Fitting a nanobody to a helical surface of a histidine kinase

How can a protein's loops grip a helical surface where acidic side chains sit beside small polar and hydrocarbon ones? Charged groups give up favorable contact with water when buried, while nonpolar groups need a partner of suitable shape. That is the problem posed by this site on a histidine kinase from Methylobacteriaceae, and the binder is a nanobody (VHH).

Target sequence: MSNVVPFLRRPAAPPVVVTDVVAVADDLFALLEQLELVSARAAAMGRPAREVERTVQNLLDAVTAVERALDCIGEGDEAGQAR

Starting binder: QVQLVESGGGLVQAGGSLRLSCAASGRTRRDYWFGWFRQAQGKEREFVATIQRIIGVTYYTNSVKGRFTISRDDATNTVYLQMNSLKPEDTAIYYCAAALSNEYDPDPDEDGYDYWGQGTQVTVSS

Computed backbone of the complex, before any changes:
């Protein structure tokens, strides 16, 4: 009798791991947005072509690295779709 | 894995215009270059135009400069090729392609592109 009442009174706390994952993913998406914005601005800056090319390439590499980090976050969620 | 579907091809008179579309679906954020290639009957597939997703820089083969414009809508992940002042020599199957390389300079070689659509026929009559 009383055991049923405790079920109704104890909502599960959100998992800390899920909260941490969402926060990190959100921050990585925000970082991507900024990197893409800066990359486009750098591509249009009024500087010598070699300087522009080198600057933009480093920024595009950063975009790629952040995209790969987002891939790593999703690896644990692929259990139902693995190979 | 990206899927690319071209549309907008057809028959048009010389001097006319067509707009090709390429809808990209599936994995979308690691395709950094979107390009158009074309293959006329009996010829090898050749580069037409490409656009960089992030910085928006565009490149064109010489024979289409001033006549063709490539563009992209990020919200719909769709790439367009606006073709104006069409000539009979523009007759070809037009292919959309996507590249995973995030390089500042594009590779106009088809080997630099990782995913391809099925193609759409453009025929320009005189």
């Amino acid at each position: 009798m009383s055991n049923v009442v405790p079920f109704l009174r104890r909502p599960a706390a959100p998992p800390v791991v899920v909260t941490d994952v969402v926060a990190v993913a959100d921050d990585l998406f925000a970082l991507l947005e900024q990197l893409e914005l800066v990359s486009a601005r750098a591509a249009a800056m009024g500087r010598p072509a070699r300087e522009v090319e080198r600057t933009v390439q480093n920024l595009l590499d950063a975009v790629t690295a952040v995209e790969r980090a987002l891939d790593c976050i999703g690896e644990g969620d692929e259990a139902g779709q693995a190979r | 894995q990206v899927q690319l579907v071209e549309s907008g091809g057809g028959l048009v008179q010389a001097g006319g215009s067509l707009r090709l579309s390429c809808a990209a679906s599936g994995r979308t954020r690691r395709d950094y270059w979107f390009g158009w290639f074309r293959q006329a009957q009996g010829k090898e597939r050749e580069f037409v135009a490409t656009i960089q997703r992030i910085i928006g820089v565009t490149y064109y083969t010489n024979s289409v400069k001033g006549r063709f414009t490539i563009s992209r809508d990020d919200a719909t992940n769709t790439v367009y090729l606006q073709m104006n002042s069409l000539k009979p020599e523009d007759t070809a199957i037009y292919y959309c392609a996507a590249a995973l390389s995030n390089e500042y300079d594009p590779d106009p070689d088809e080997d630099g592109y990782d995913y391809w659509g099925q193609g759409t026929q453009v025929t320009v009559s005189s």

Numbering runs sequentially along each chain, without an antibody numbering scheme. All structures and outcomes here are computed, so read every effect on binding as a prediction. Each candidate carries substitutions in the binder and is compared with the running best, initially the starting design.

What happens with Y to K at position 32, in CDR1, together with E to S at position 103, in CDR3?

Result: The candidate ranks higher and becomes the running best, carrying both substitutions forward. Y32 only grazes the target's V63, T64 and E67, whereas K32 forms a salt bridge with E67. Position 103 brushes the target's Q57 and L60 before and after. Adding a positive charge and removing a negative one plausibly suits this acidic surface, but this comparison cannot divide the credit.

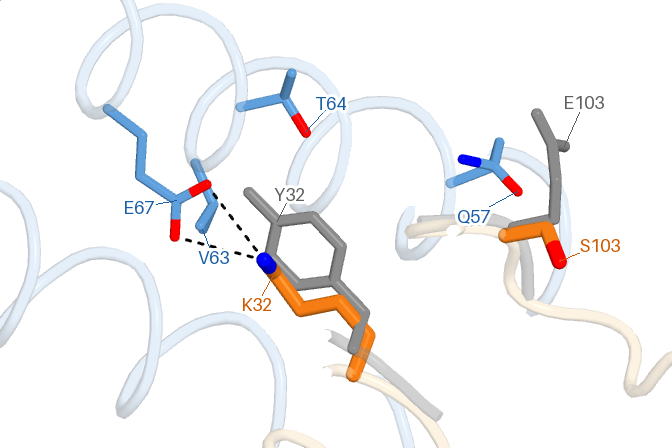
Y to K at position 32 and E to S at position 103, with old side chains in gray, new ones in orange, and target Q57, V63, T64 and E67 in blue. The close-ups each come from a single predicted structure, whose polar contacts are dashed; only those that persist from model to model count as bonds in the text.

What follows from P to T at position 108, in CDR3?

Result: It ranks higher, so T108 joins the running best. Neither residue keeps contact with the target. Elsewhere, the binder's N102 trades a hydrogen bond to the backbone of target L60 for one to D61. Replacing a rigid proline may let the loop settle differently, though the contacts do not establish a cause.

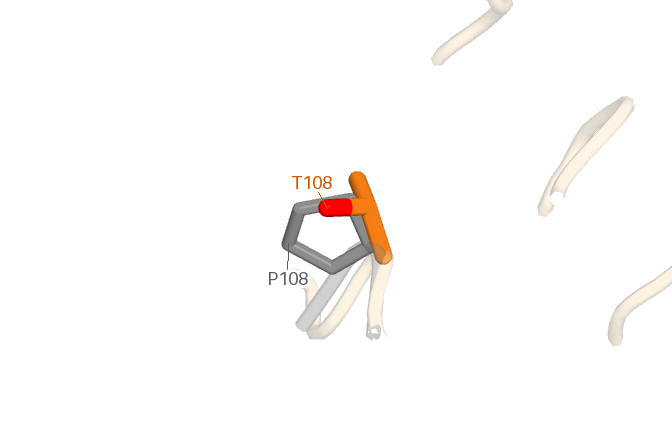
P to T at position 108, with no target residue near enough to draw.

How does R to T at position 27, in CDR1, fare alongside R to K at position 53, in CDR2?

Result: The pair ranks lower and is dropped. Position 27 has no lasting target contact in either form. R53 makes salt bridges with the target's E36 and E67, which K53 fails to keep despite its charge. That loss is the likelier cause, although the substitutions are not separated here.

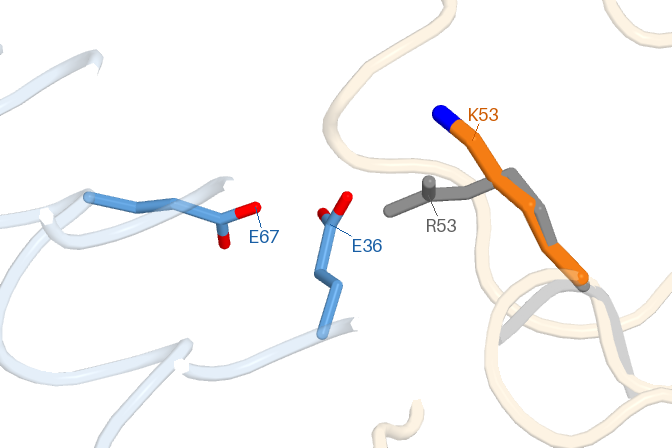
R to K at position 53, with target E36 and E67.

What about K to R at position 32 with S to D at position 103?

Result: This candidate ranks lower. R32 keeps the salt bridge to target E67 and adds a hydrogen bond to T64. D103 still brushes target Q57 but no longer L60, and the binder's Y104 stops packing against Q57. Returning an acid to CDR3 may be costly near an acidic target, but either substitution could be responsible.

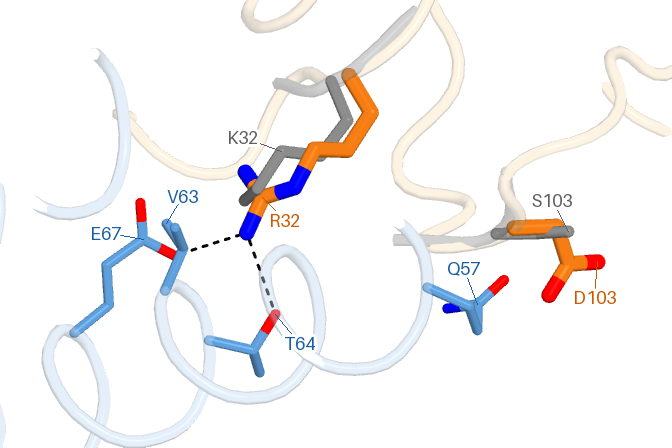
K to R at position 32 and S to D at position 103, with target Q57, V63, T64 and E67.

What is the effect of I to V at position 54, in CDR2?

Result: The design ranks far lower. I54 rests against the target's E36, L60 and V63. Valine, one carbon shorter, no longer reaches V63, and the binder's N102 and Y104 lose their packing against L60 and Q57, respectively. Isoleucine's length appears to help seat the neighboring loop too.

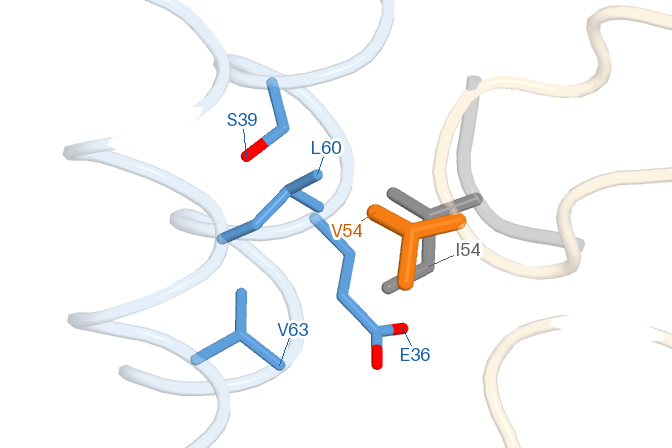
I to V at position 54, with target E36, S39, L60 and V63.

How does the design respond to I to D at position 55, also in CDR2?

Result: It ranks far lower. I55 lies on a mostly nonpolar patch formed by the target's S39, A40, A43 and V56. With aspartate, no reliable binding arrangement emerges, so new contacts cannot be read. A carboxylate would probably shed water here without finding a compensating charge.

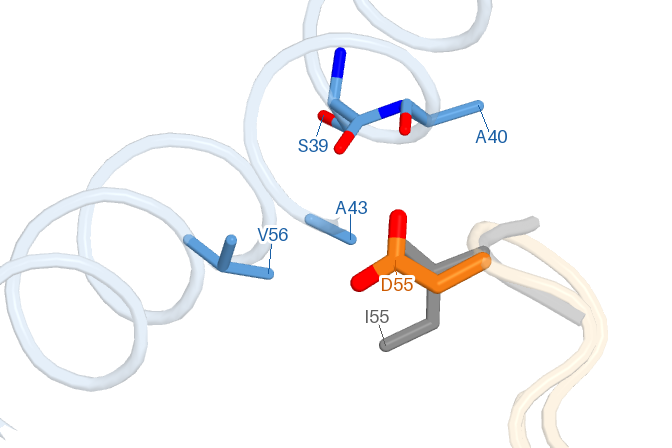
I to D at position 55, overlaid on the earlier design's pose, with target S39, A40, A43 and V56.

Where does R to A at position 30, in CDR1, leave the design?

Result: Lower in rank than the running best. R30 leans on target E67 and forms a salt bridge with D71, while alanine holds no contact. The binder's R29 picks up a salt bridge to target E36, which apparently does not make up the loss.

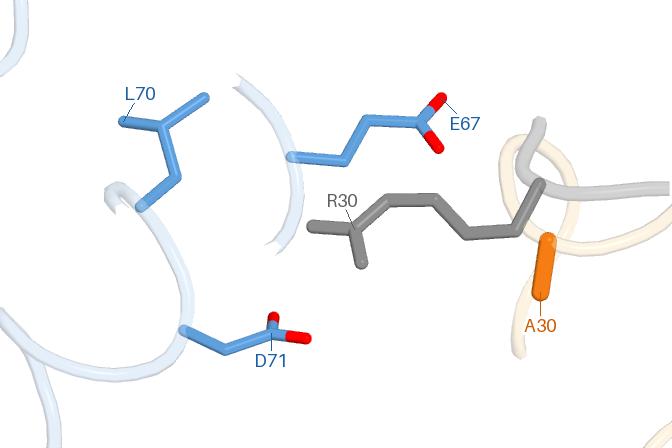
R to A at position 30, with target E67, L70 and D71.

What does I to Y at position 55 do?

Result: The candidate ranks lower. Tyrosine keeps contact with the target's A40, A43 and V56, but exchanges S39 for L60. The binder's I54 meanwhile loses both L60 and V63, suggesting that the ring crowds its neighbor out of place.

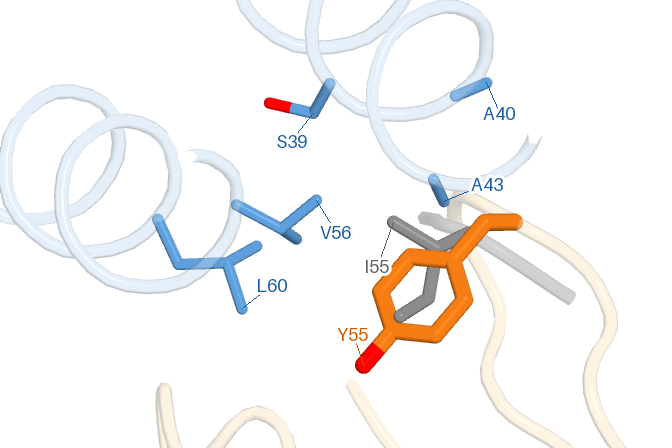
I to Y at position 55, with target S39, A40, A43, V56 and L60.

How does N to H at position 102, in CDR3, compare?

Result: Histidine ranks lower. Like N102, it hydrogen bonds to the target's D61 and T64, rests on L60 and bonds through its backbone to Q57. It even adds packing against D61 and T64. The contacts do not explain the drop, and a more extensive interface need not be a better one.

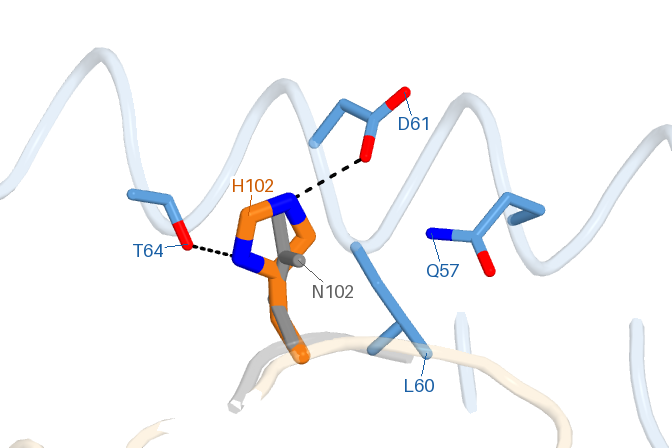
N to H at position 102, with target Q57, L60, D61 and T64.

What comes of S to T at position 103?

Result: The two rank about level, and the running best keeps serine. Both residues only skim the target's Q57 and L60, so an extra methyl group probably matters little. The binder's N102 switches from target D61 back to the L60 backbone, and Y104 trades packing on Q57 for V52. Such shifts can evidently occur without a clear cost.

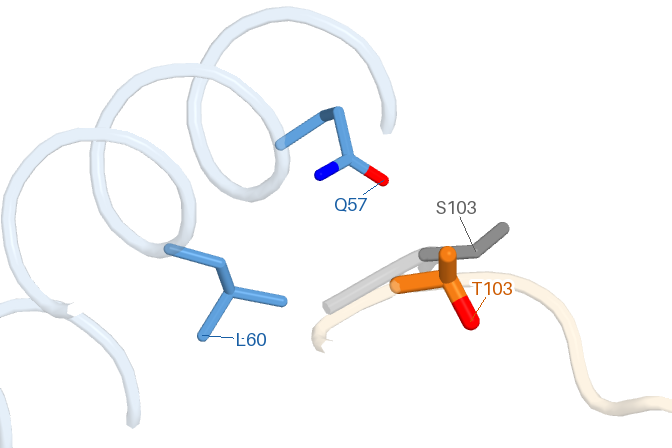
S to T at position 103, with target Q57 and L60.

What happens with Y to S at position 104, in CDR3?

Result: This one ranks lower. The tyrosine lies against the target's E53, V56 and Q57. Serine preserves the backbone hydrogen bond to Q57 but none of that packing, which suggests that the large side chain makes its own contribution.

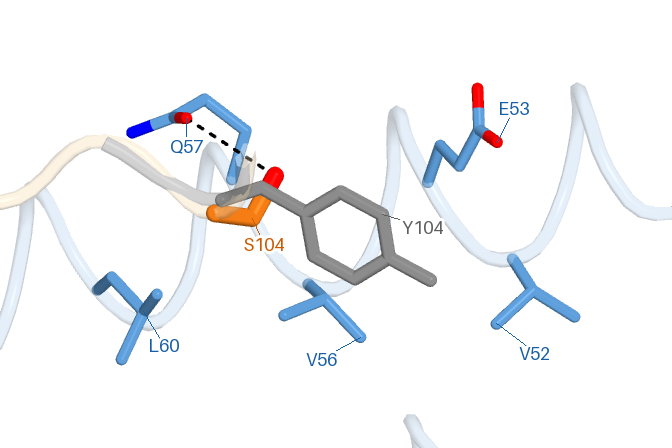
Y to S at position 104, with target V52, E53, V56, Q57 and L60.

How do R to Q at position 53 and Y to P at position 104 fare together?

Result: The combination ranks far lower. Neutral Q53 loses the salt bridges to target E36 and E67. P104 touches target Q57 and L60 but gives up E53 and V56, and the backbone hydrogen bond to Q57 disappears, consistent with proline lacking an amide hydrogen. Both losses may contribute.

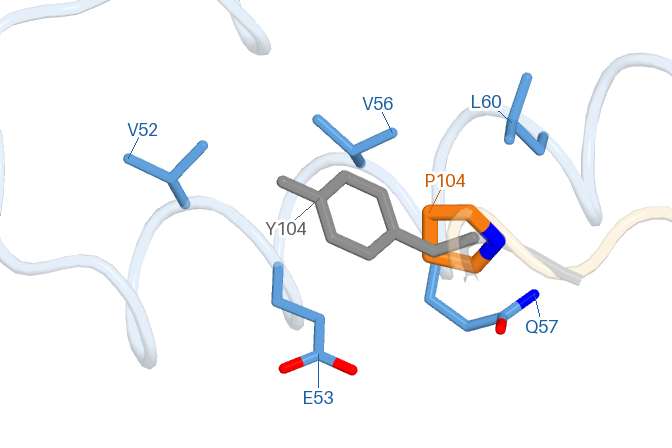
Y to P at position 104, with target V52, E53, V56, Q57 and L60.

What is the outcome of I to W at position 55?

Result: Tryptophan ranks far lower. Like tyrosine, it contacts the target's A40, A43, V56 and L60 and misses S39. The binder's I54 moves off L60 and V63 and gains A40, while Y104 loses its packing on Q57. With the aspartate and tyrosine results, this suggests that the patch needs a side chain both nonpolar and compact.

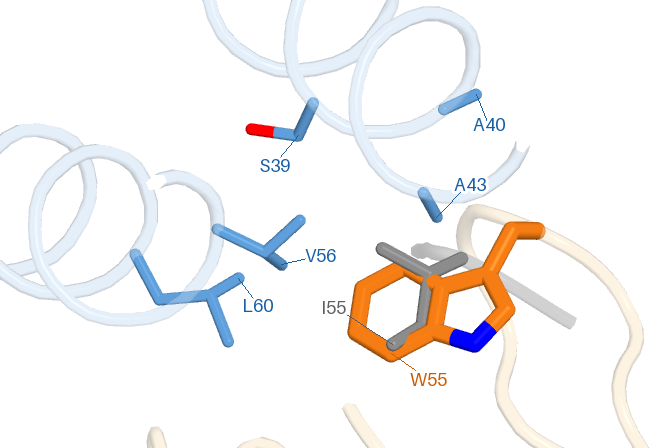
I to W at position 55, with target S39, A40, A43, V56 and L60.

What if I to W at position 55 comes with Y to N at position 104?

Result: Again the candidate ranks far lower, and its placement on the target is too uncertain to assign contacts. Both original residues touch target V56, but shrinking one does not rescue enlarging the other. Since tryptophan alone causes a large drop, asparagine's share is unknown.

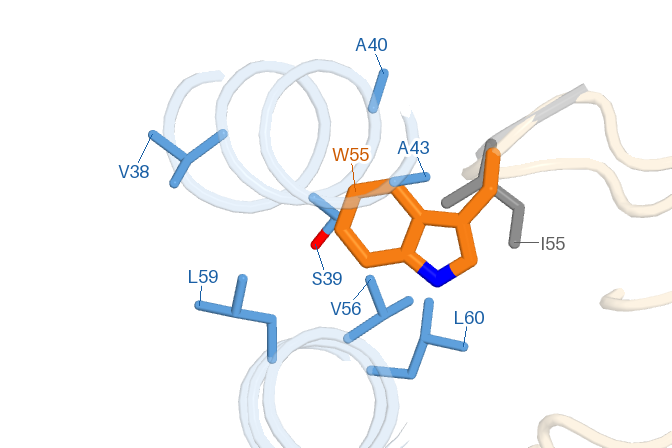
I to W at position 55, overlaid on the earlier design's pose, with target V38, S39, A40, A43, V56, L59 and L60.

How does R to K at position 53 do by itself?

Result: It ranks lower, showing that this substitution is costly even without the change at position 27. The salt bridges to target E36 and E67 vanish again. Since neither lysine nor glutamine holds them, arginine's reach and broad, charged guanidinium group seem necessary to span these glutamates.

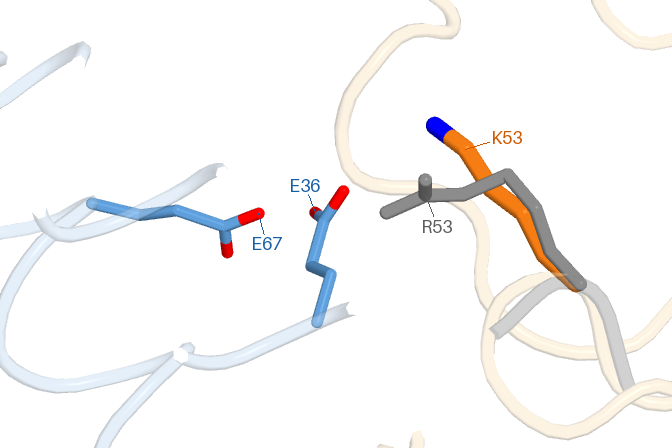
R to K at position 53, with target E36 and E67.

What does K to Y at position 32, restoring the starting residue, produce?

Result: The reversion ranks lower. Y32 packs against and hydrogen bonds to target E67, replacing lysine's salt bridge, and the binder's R29 gains salt bridges to E36 and E67. This isolates a preference for lysine over tyrosine in this background, plausibly owing to its charge.

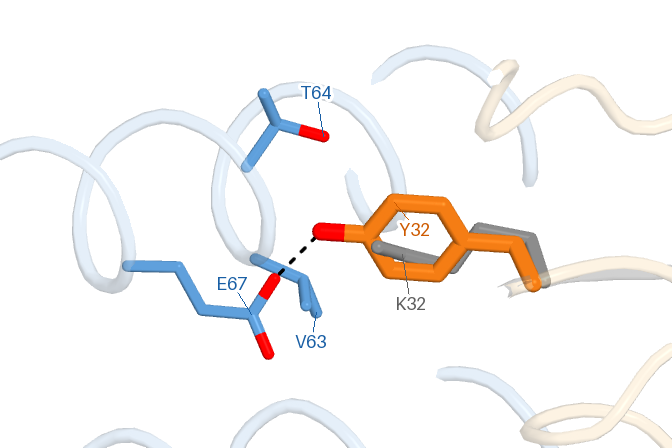
K to Y at position 32, with target V63, T64 and E67.

What follows from K to E at position 32 with N to R at position 102?

Result: The pair ranks far lower, and modeling yields no dependable complex. E32 would put a negative charge where lysine pairs with target E67. R102 may be too long for asparagine's place among target L60, D61 and T64. Neither explanation is tested separately.

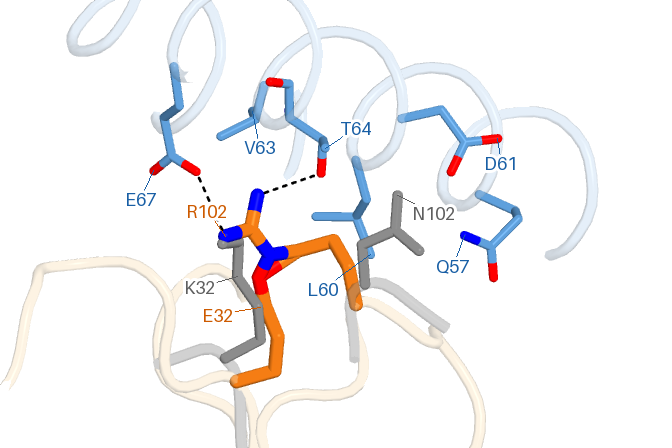
K to E at position 32 and N to R at position 102, with target Q57, L60, D61, V63, T64 and E67.

The best design overall comes from the second candidate and carries K32, S103 and T108. It ranks far higher than the start, with moderate confidence in its predicted interface.

Final binder: QVQLVESGGGLVQAGGSLRLSCAASGRTRRDKWFGWFRQAQGKEREFVATIQRIIGVTYYTNSVKGRFTISRDDATNTVYLQMNSLKPEDTAIYYCAAALSNSYDPDTDEDGYDYWGQGTQVTVSS

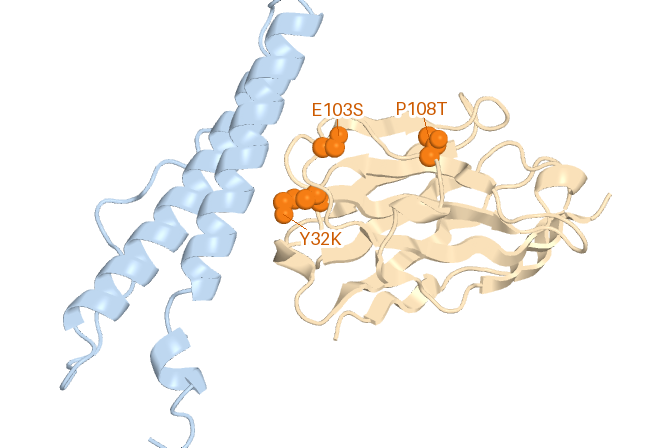
The whole final complex, with the target pale blue, the binder pale orange, and side chains that differ from the start as orange spheres.

So what does this target want? The predictions favor positive binder side chains along its acidic residues: R30 at D71, K32 at E67, and specifically arginine at position 53, between E36 and E67. They favor isoleucine at binder position 54, reaching target L60 and V63, and at position 55, covering S39, A40, A43 and V56. In CDR3, they favor N102 hydrogen bonding to target D61 and T64, and Y104 lying against E53, V56 and Q57 with its backbone bond intact. Serine or threonine suits binder position 103, and threonine is preferred to proline at 108, away from the target.

The predictions argue against shortening I54, placing an acid or an aromatic ring at 55, using histidine at 102, or stripping the large side chains from 30 and 104. Acids at binder positions 32 and 103 are also suspect, though they are only compared alongside other substitutions.